# Fitting a nanobody to a bacterial HPt domain

A phenylalanine sits on a helix of the target, a bacterial HPt domain-containing protein, with aliphatic side chains beside it and many acidic ones around it. We follow a series of nanobody variants at this site.

Target sequence: MAIYYSLENLREIAEGDEDFLKELANAFLEEIPIDLGSITEAIHNDNRELAYQFAHKMKPNIEMFGIDGLKEITIIEEWSKTSKNKATVLPNLENVLVTLNHVFDELREDFQL

Starting nanobody: EVQLVESGGGVVQPGGSLRLSCAASGFTLSDYIMAWYRQAAGIERELIASIFSSGYIYYVDSVKGRFTISRDNSENTMYLQMNSLRAEDTGLYYCARPRGGPTIGLYWGQGTLVTVSS

Here is the predicted structure of the unmutated complex.
Amino acid sequence: MAIYYSLENLREIAEGDEDFLKELANAFLEEIPIDLGSITEAIHNDNRELAYQFAHKMKPNIEMFGIDGLKEITIIEEWSKTSKNKATVLPNLENVLVTLNHVFDELREDFQL
Amino acid sequence: EVQLVESGGGVVQPGGSLRLSCAASGFTLSDYIMAWYRQAAGIERELIASIFSSGYIYYVDSVKGRFTISRDNSENTMYLQMNSLRAEDTGLYYCARPRGGPTIGLYWGQGTLVTVSS
């Protein structure tokens, strides 16, 4: 049983197709670490437009994999539309980083990737 | 409001081609996994193809090499190009998007009928 993600939504799509679930996990592991790096760089460089774009892009996957981080990513997305200092969202970014790295490890183990 | 509208179904001969469309509204299609399903009479629906938000494409074995999924983000529309159609491809074709979050399930369109008759 995974601690940091859930298959409940994914199994609705897959309808018993375990190959589909494995390909979905593999696609997540290929794309989401890149997005995470991109949003991290955008926030550190105070690039609000890119921070918004990557935060918005990541939300459907966070929801679909049942990952606890939707609140954190939403706070970053909203911050990107303000003039508030980036320091106000660095804790939120750290929480997303820690959570997603755990998800990557669990997906690799669970799907032998 | 999330809506999916399938179109492009029809009657074709074996070996023929059809192109199905799935017009999406109420969300940005490229942000989500999208999938095509088909349902033959008396059988539960089955997944046949999917396009991931990243652009990665999945096909079940029975349609590989014959069907091509694609999307046009400017028109918020997903497509299924079906070539080399066989009688067993006959059925009602649906596109779907996951609901996500705490609500389990899919958003569905109304379906479009494909009949491959010899």

All structures and effects on binding here are computed, reflecting a model's assessment of the interface rather than a measurement. Each trial is compared with the working design, the best variant up to that point. Numbering is sequential along each chain, not by an antibody scheme.

## CDR1, CDR2 and the target's helices

Trial 1 makes the change Y32I in CDR1, where Tyr32 rests against the target's Pro60. Following it, the complex is predicted to be far less stable. The model cannot place this variant reliably, suggesting that a branched side chain is a poor substitute for a flat ring against proline.

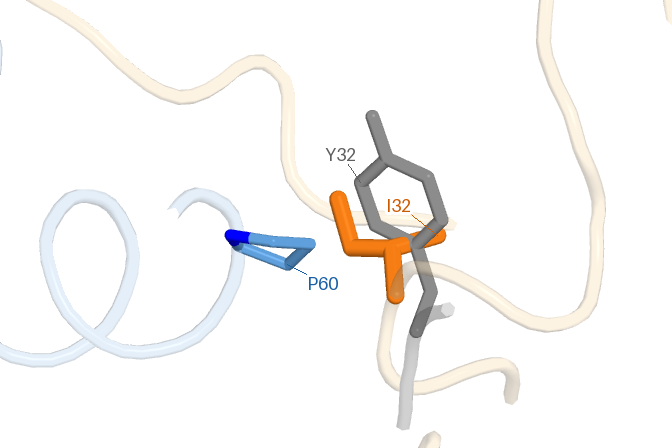
Y32I beside the target's Pro60, with the old side chain in gray, the new one in orange and the target in blue. Each close-up shows one of several predicted models, with close polar atoms joined by dashes; the description keeps to bonds found in a majority of the models.

Trial 2 tries I33W next door, where Ile33 touches the target's Ile13, Leu24 and Met64. From what the model says, this likely diminishes binding greatly. No dependable arrangement emerges, perhaps because the rigid indole is too large for this hydrophobic patch.

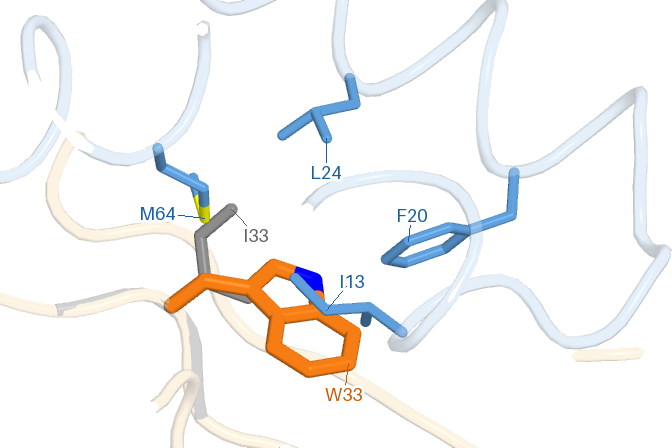
I33W overlaid on the working design's pose, with the target's Ile13, Phe20, Leu24 and Met64.

Trial 3 makes F52L in CDR2, where Phe52 lies against the target's Phe20, Glu23, Leu24 and Ala27. Here the change lowers predicted binding. The new contacts are uncertain, but leucine probably covers less of the helix than a ring does.

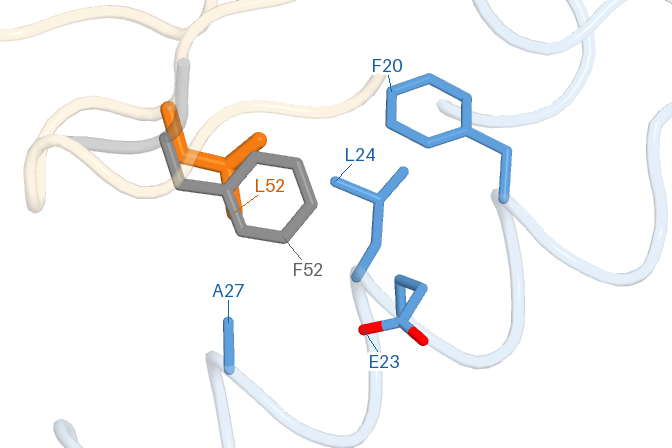
F52L with the target's Phe20, Glu23, Leu24 and Ala27.

Trial 4 pairs Y32V, at the contact with the target's Pro60, with G105K in CDR3, where the glycine grazes the target's Glu12. The expected effect is much weaker binding, with no settled pose. Losing the ring may again matter, although the two changes cannot be separated.

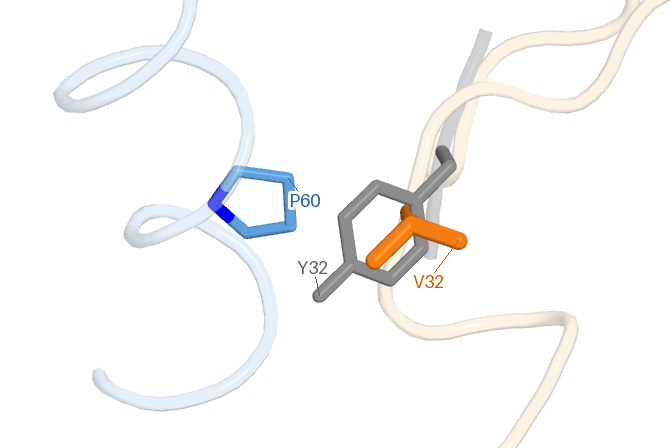
Y32V beside the target's Pro60.

## CDR2 and CDR3 across the site

Trial 5 combines Y56K and I104P. In CDR2, Tyr56 leans on and hydrogen-bonds to the target's Glu23, while Ile104 in CDR3 meets the target's Glu8 and Glu12. Following these changes, the modelled complex is more stable, and both enter the working design.

Lys56 forms a salt bridge with the target's Glu30, and Pro104 only brushes the target's Glu8 and Asn9. The binder's Ser53 gains a hydrogen bond to the target's Glu31, while the binder's Asp31 loses one to the target's His56. A positive charge plausibly suits this acidic surface, and proline may stiffen CDR3, but neither can be credited alone.

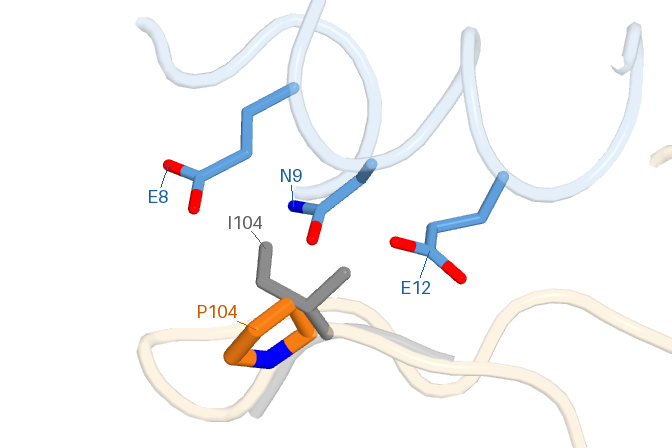
I104P with the target's Glu8, Asn9 and Glu12.

Trial 6 makes F52S, replacing the ring beside the target's Phe20 and Leu24. According to the model, this likely diminishes binding sharply. No reliable pose results, and a small polar serine would presumably leave that hydrophobic surface uncovered.

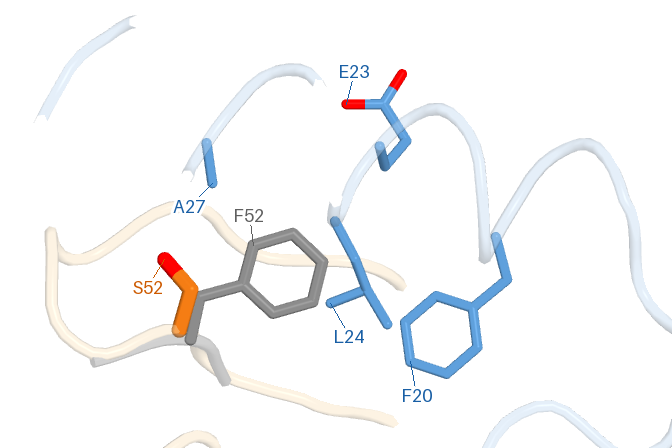
F52S with the target's Phe20, Glu23, Leu24 and Ala27.

Trial 7 replaces the same ring through F52K and adds G101K in CDR3, where the Gly101 backbone hydrogen-bonds to the target's Asn9. Here the pair lowers predicted binding steeply and leaves the placement unresolved. Either a buried charge at position 52 or crowding at 101 could be responsible.

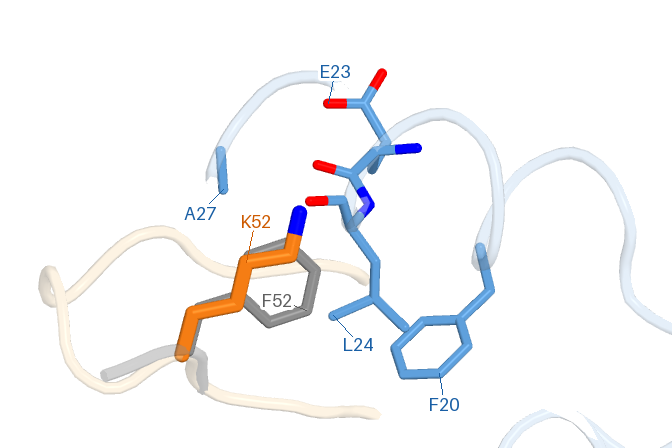
F52K overlaid on the working design's pose, with the target's Phe20, Glu23, Leu24 and Ala27.

Trial 8 tests P98V in CDR3, where Pro98 nestles against the target's Ile13 and Met64. The computed effect is much weaker binding, with no trustworthy contacts to inspect. Since valine is also hydrophobic, proline's shape or its hold on the backbone may be what counts.

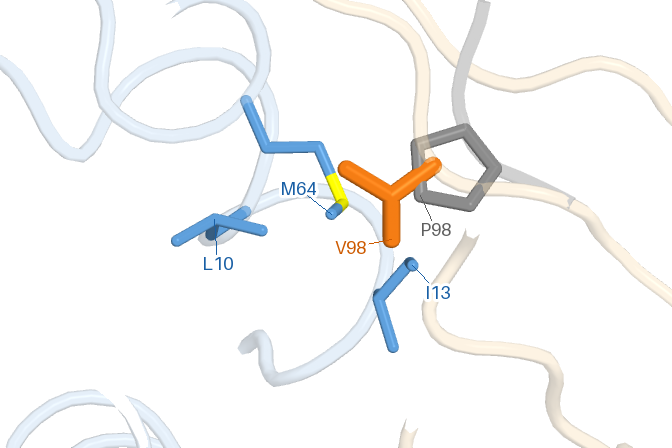
P98V with the target's Leu10, Ile13 and Met64.

## Around the target's Phe20 and Asp17

Trial 9 makes S50M in CDR2, where Ser50 touches the target's Phe20. Following it, the complex is predicted to be much less stable. The model finds no convincing fit, so there may be too little room for a long side chain, even a hydrophobic one.

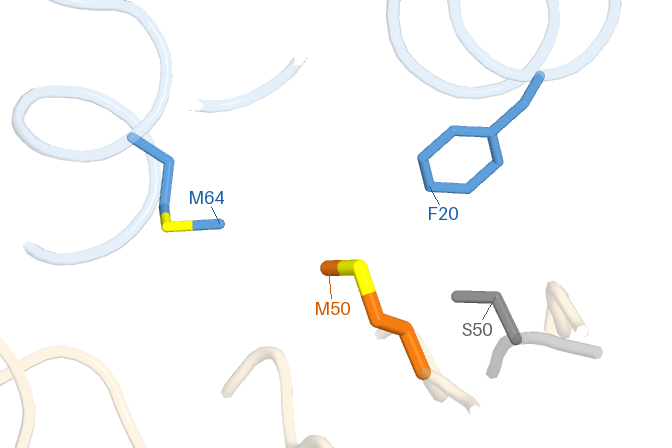
S50M with the target's Phe20 and Met64.

Trial 10 tries Y58F in CDR2. Tyr58 contacts the target's Asp17, Asp19 and Phe20, and hydrogen-bonds to that Asp17. From what the model says, the change likely diminishes binding. Phe58 keeps the packing but lacks the hydrogen bond, which suggests the hydroxyl is useful. The bond from the binder's Ser53 to the target's Glu31 also disappears.

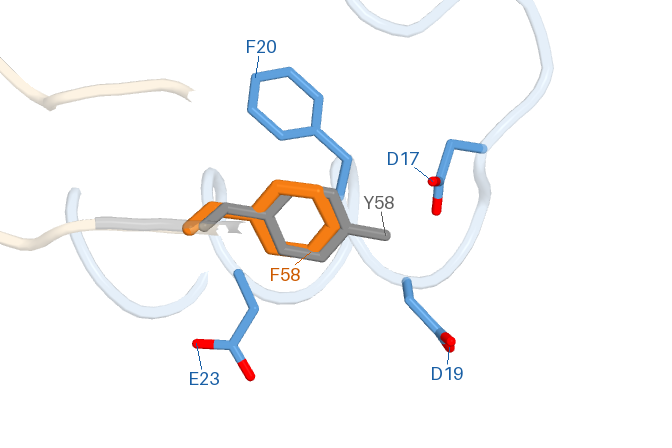
Y58F with the target's Asp17, Asp19, Phe20 and Glu23.

Trial 11 replaces the same tyrosine through Y58H. Here the change lowers modelled binding. His58 hydrogen-bonds to the target's Asp17 and Glu23 and still meets its Phe20, but no longer packs against the aspartates. The binder's Tyr32 gains a bond to the target's Glu63, while its Ser53 loses those to the target's Glu31 and Asn61. Together, these variants suggest that position 58 needs both tyrosine's larger ring and its polar tip.

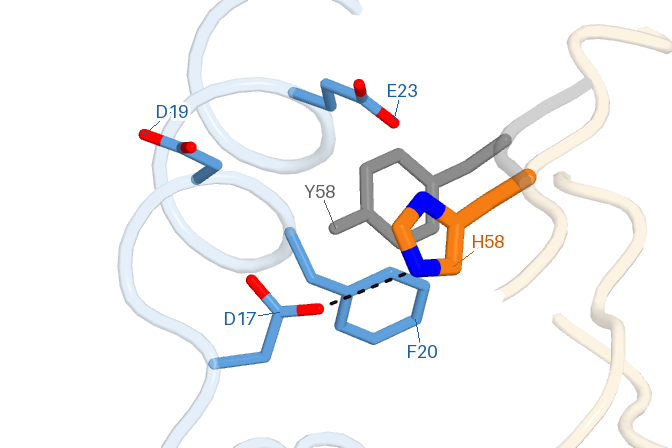
Y58H with the target's Asp17, Asp19, Phe20 and Glu23.

## The polar rim

Trial 12 makes T103S in CDR3, where Thr103 only skims the target's Asn9. The predicted effect is that binding gets neither appreciably stronger nor weaker, and the working design keeps threonine. Ser103 is just as peripheral, which probably explains the tolerance. New contacts between the binder's Ser54 and the target's Glu31 bring no evident benefit.

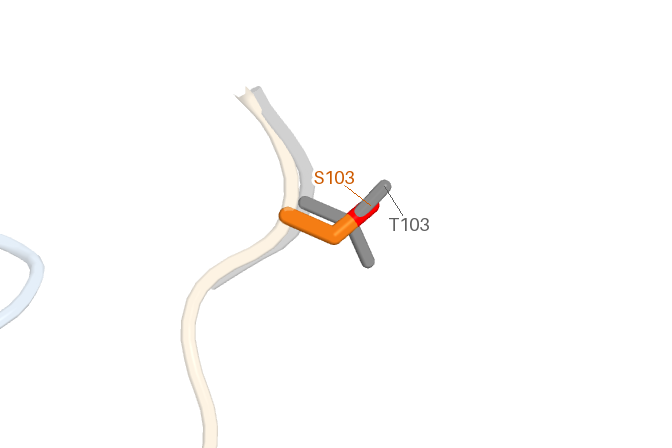
T103S, with no target residue near enough to be drawn.

Trial 13 tests S54K in CDR2, where Ser54 lightly touches the target's Ala27 and Glu31. Following it, the modelled complex is less stable. Lys54 forms a salt bridge with the target's Asp35 and lies against its Glu31 and Lys57, while the binder's Ser53 loses its bond to the target's Asn61. Repulsion between the lysines may offset the bridge, so check a new charge's neighbours even on an acidic target.

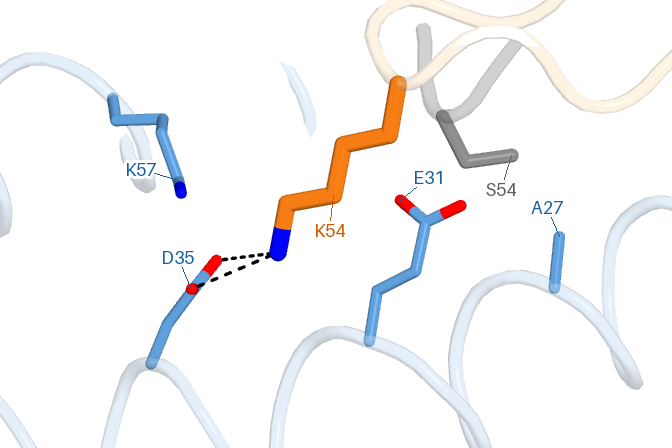
S54K with the target's Ala27, Glu31, Asp35 and Lys57.

Trial 14 makes K56L, replacing the lysine paired with the target's Glu30. By the model's account, this likely diminishes binding greatly, and no firm pose emerges. Tyrosine and lysine can each bond to a glutamate, so leucine may fare badly because it offers no polar group.

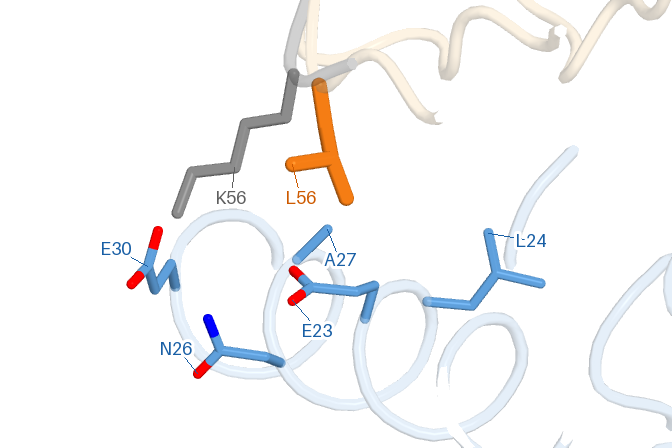
K56L with the target's Glu23, Leu24, Asn26, Ala27 and Glu30.

Trial 15 tries S53T in CDR2, where Ser53 hydrogen-bonds to the target's Glu31 and Asn61. Here the change raises predicted binding and joins the working design. Thr53 keeps both bonds, and neighbouring Ser54 gains packing and a backbone hydrogen bond with the target's Glu31. Those additions also accompany the neutral T103S, so a likelier reason is that threonine's branch steadies the hydroxyl.

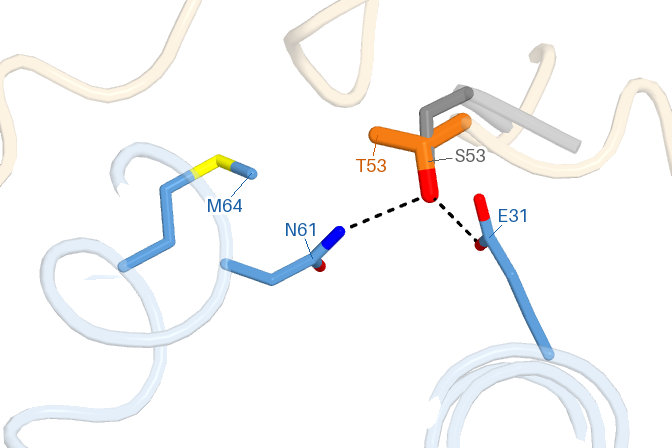
S53T with the target's Glu31, Asn61 and Met64.

## The surface from the target's Ile13 to Ala27

Trial 16 makes A35D in CDR1, where Ala35 touches the target's Ile13. The expected effect is far weaker binding. The pose is uncertain, but burying a carboxylate against a hydrophobic residue on an acidic target is probably costly.

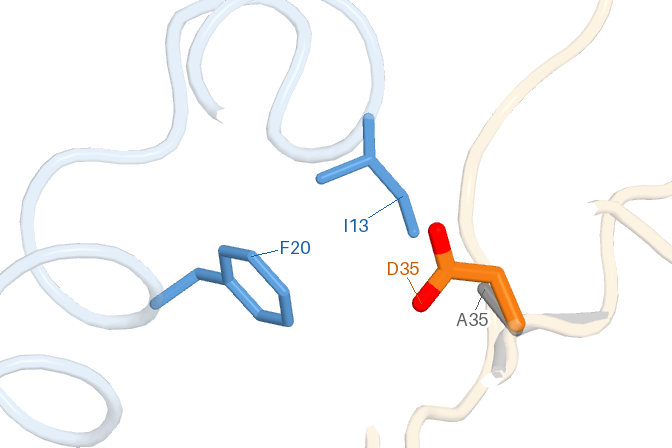
A35D overlaid on the working design's pose, with the target's Ile13 and Phe20.

Trial 17 tests I33M in CDR1, where Ile33 now contacts the target's Leu24 and Met64. Following it, the complex is predicted to be more stable, and the change is carried forward. Met33 touches the target's Ile13, Phe20 and Met64. Its flexible chain may fit this patch better than branched isoleucine or bulky tryptophan.

Other contacts shift too. The binder's Gly101 gains a backbone-to-backbone hydrogen bond with the target's Glu63, and its Pro104 settles against the target's Asn9. The binder's Ala35 and Ser54 lose their hold on the target's Ile13 and Glu31, respectively.

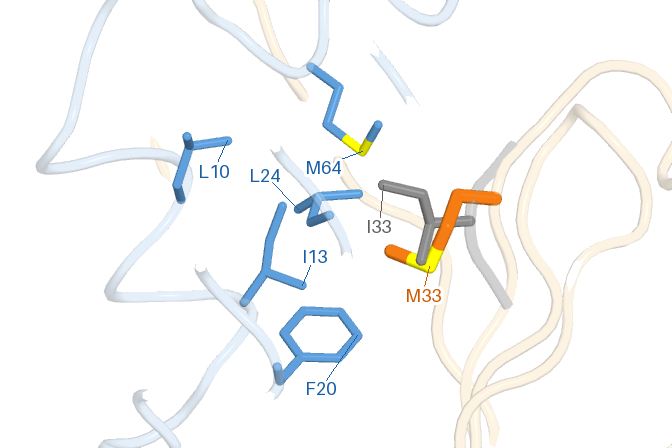
I33M with the target's Leu10, Ile13, Phe20, Leu24 and Met64.

Trial 18 combines F52L, at the ring beside the target's Phe20, with P102G, at a CDR3 residue with no lasting target contact. From what the model says, the pair likely diminishes binding severely, leaving no clear pose. F52L is already unfavorable alone in trial 3, and glycine might also loosen the loop.

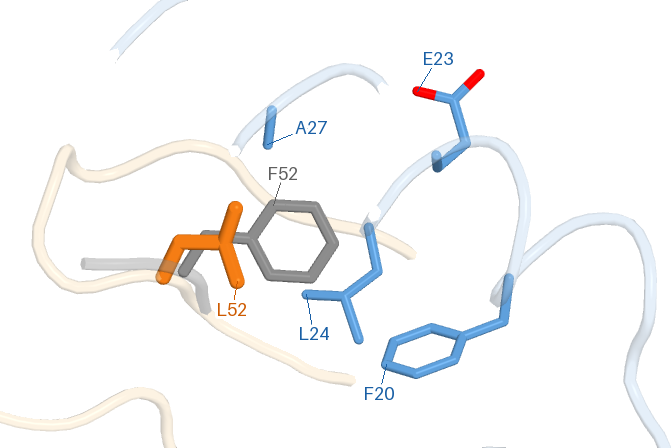
F52L overlaid on the working design's pose, with the target's Phe20, Glu23, Leu24 and Ala27.

Trial 19 pairs F52I, at the same ring, with G101K, where the backbone now bonds to the target's Asn9 and Glu63. Here the changes lower computed binding by a wide margin. Without a reliable structure, losing the ring and disturbing the loop both remain possible causes.

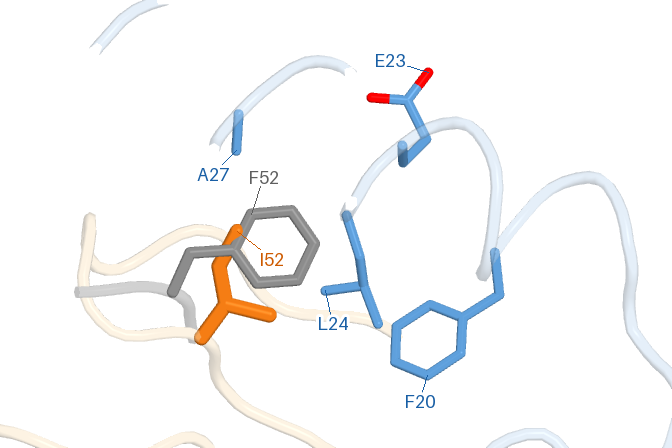
F52I with the target's Phe20, Glu23, Leu24 and Ala27.

## The whole interface

The best design carries I33M, S53T, Y56K and I104P. It is predicted to bind far better than the starting nanobody, and its interface is modelled with confidence.

Final sequence: EVQLVESGGGVVQPGGSLRLSCAASGFTLSDYMMAWYRQAAGIERELIASIFTSGKIYYVDSVKGRFTISRDNSENTMYLQMNSLRAEDTGLYYCARPRGGPTPGLYWGQGTLVTVSS

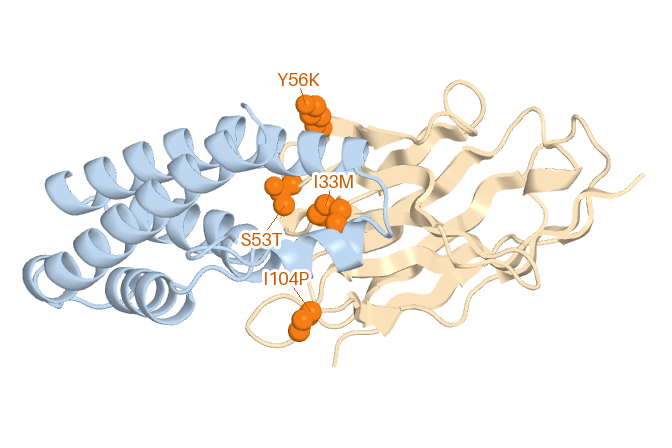
The final complex, with the target in pale blue, the binder in pale orange and side chains that differ from the start as orange spheres.

The predictions favor a closely fitted hydrophobic centre over the target's Ile13, Phe20, Leu24 and Met64. The binder supplies aromatic Phe52, flexible Met33 and compact Pro98, with small residues at 35 and 50, while its Tyr32 covers the target's Pro60. The binder's Tyr37, Leu47 and Leu106 also make contact but remain untested.

At the rim, they favor well-placed polar groups: Tyr58 for the target's Asp17, Thr53 for its Glu31 and Asn61, and Lys56 for a nearby glutamate, which in the final model is Glu23 rather than Glu30. In CDR3 they support keeping Gly101 and Pro104, though neither position is tested alone. They argue against removing the binder's rings at 32 and 52, crowding 33 or 50, putting an acid at 35 or a purely nonpolar chain at 56, and placing a positive charge beside the target's Lys57.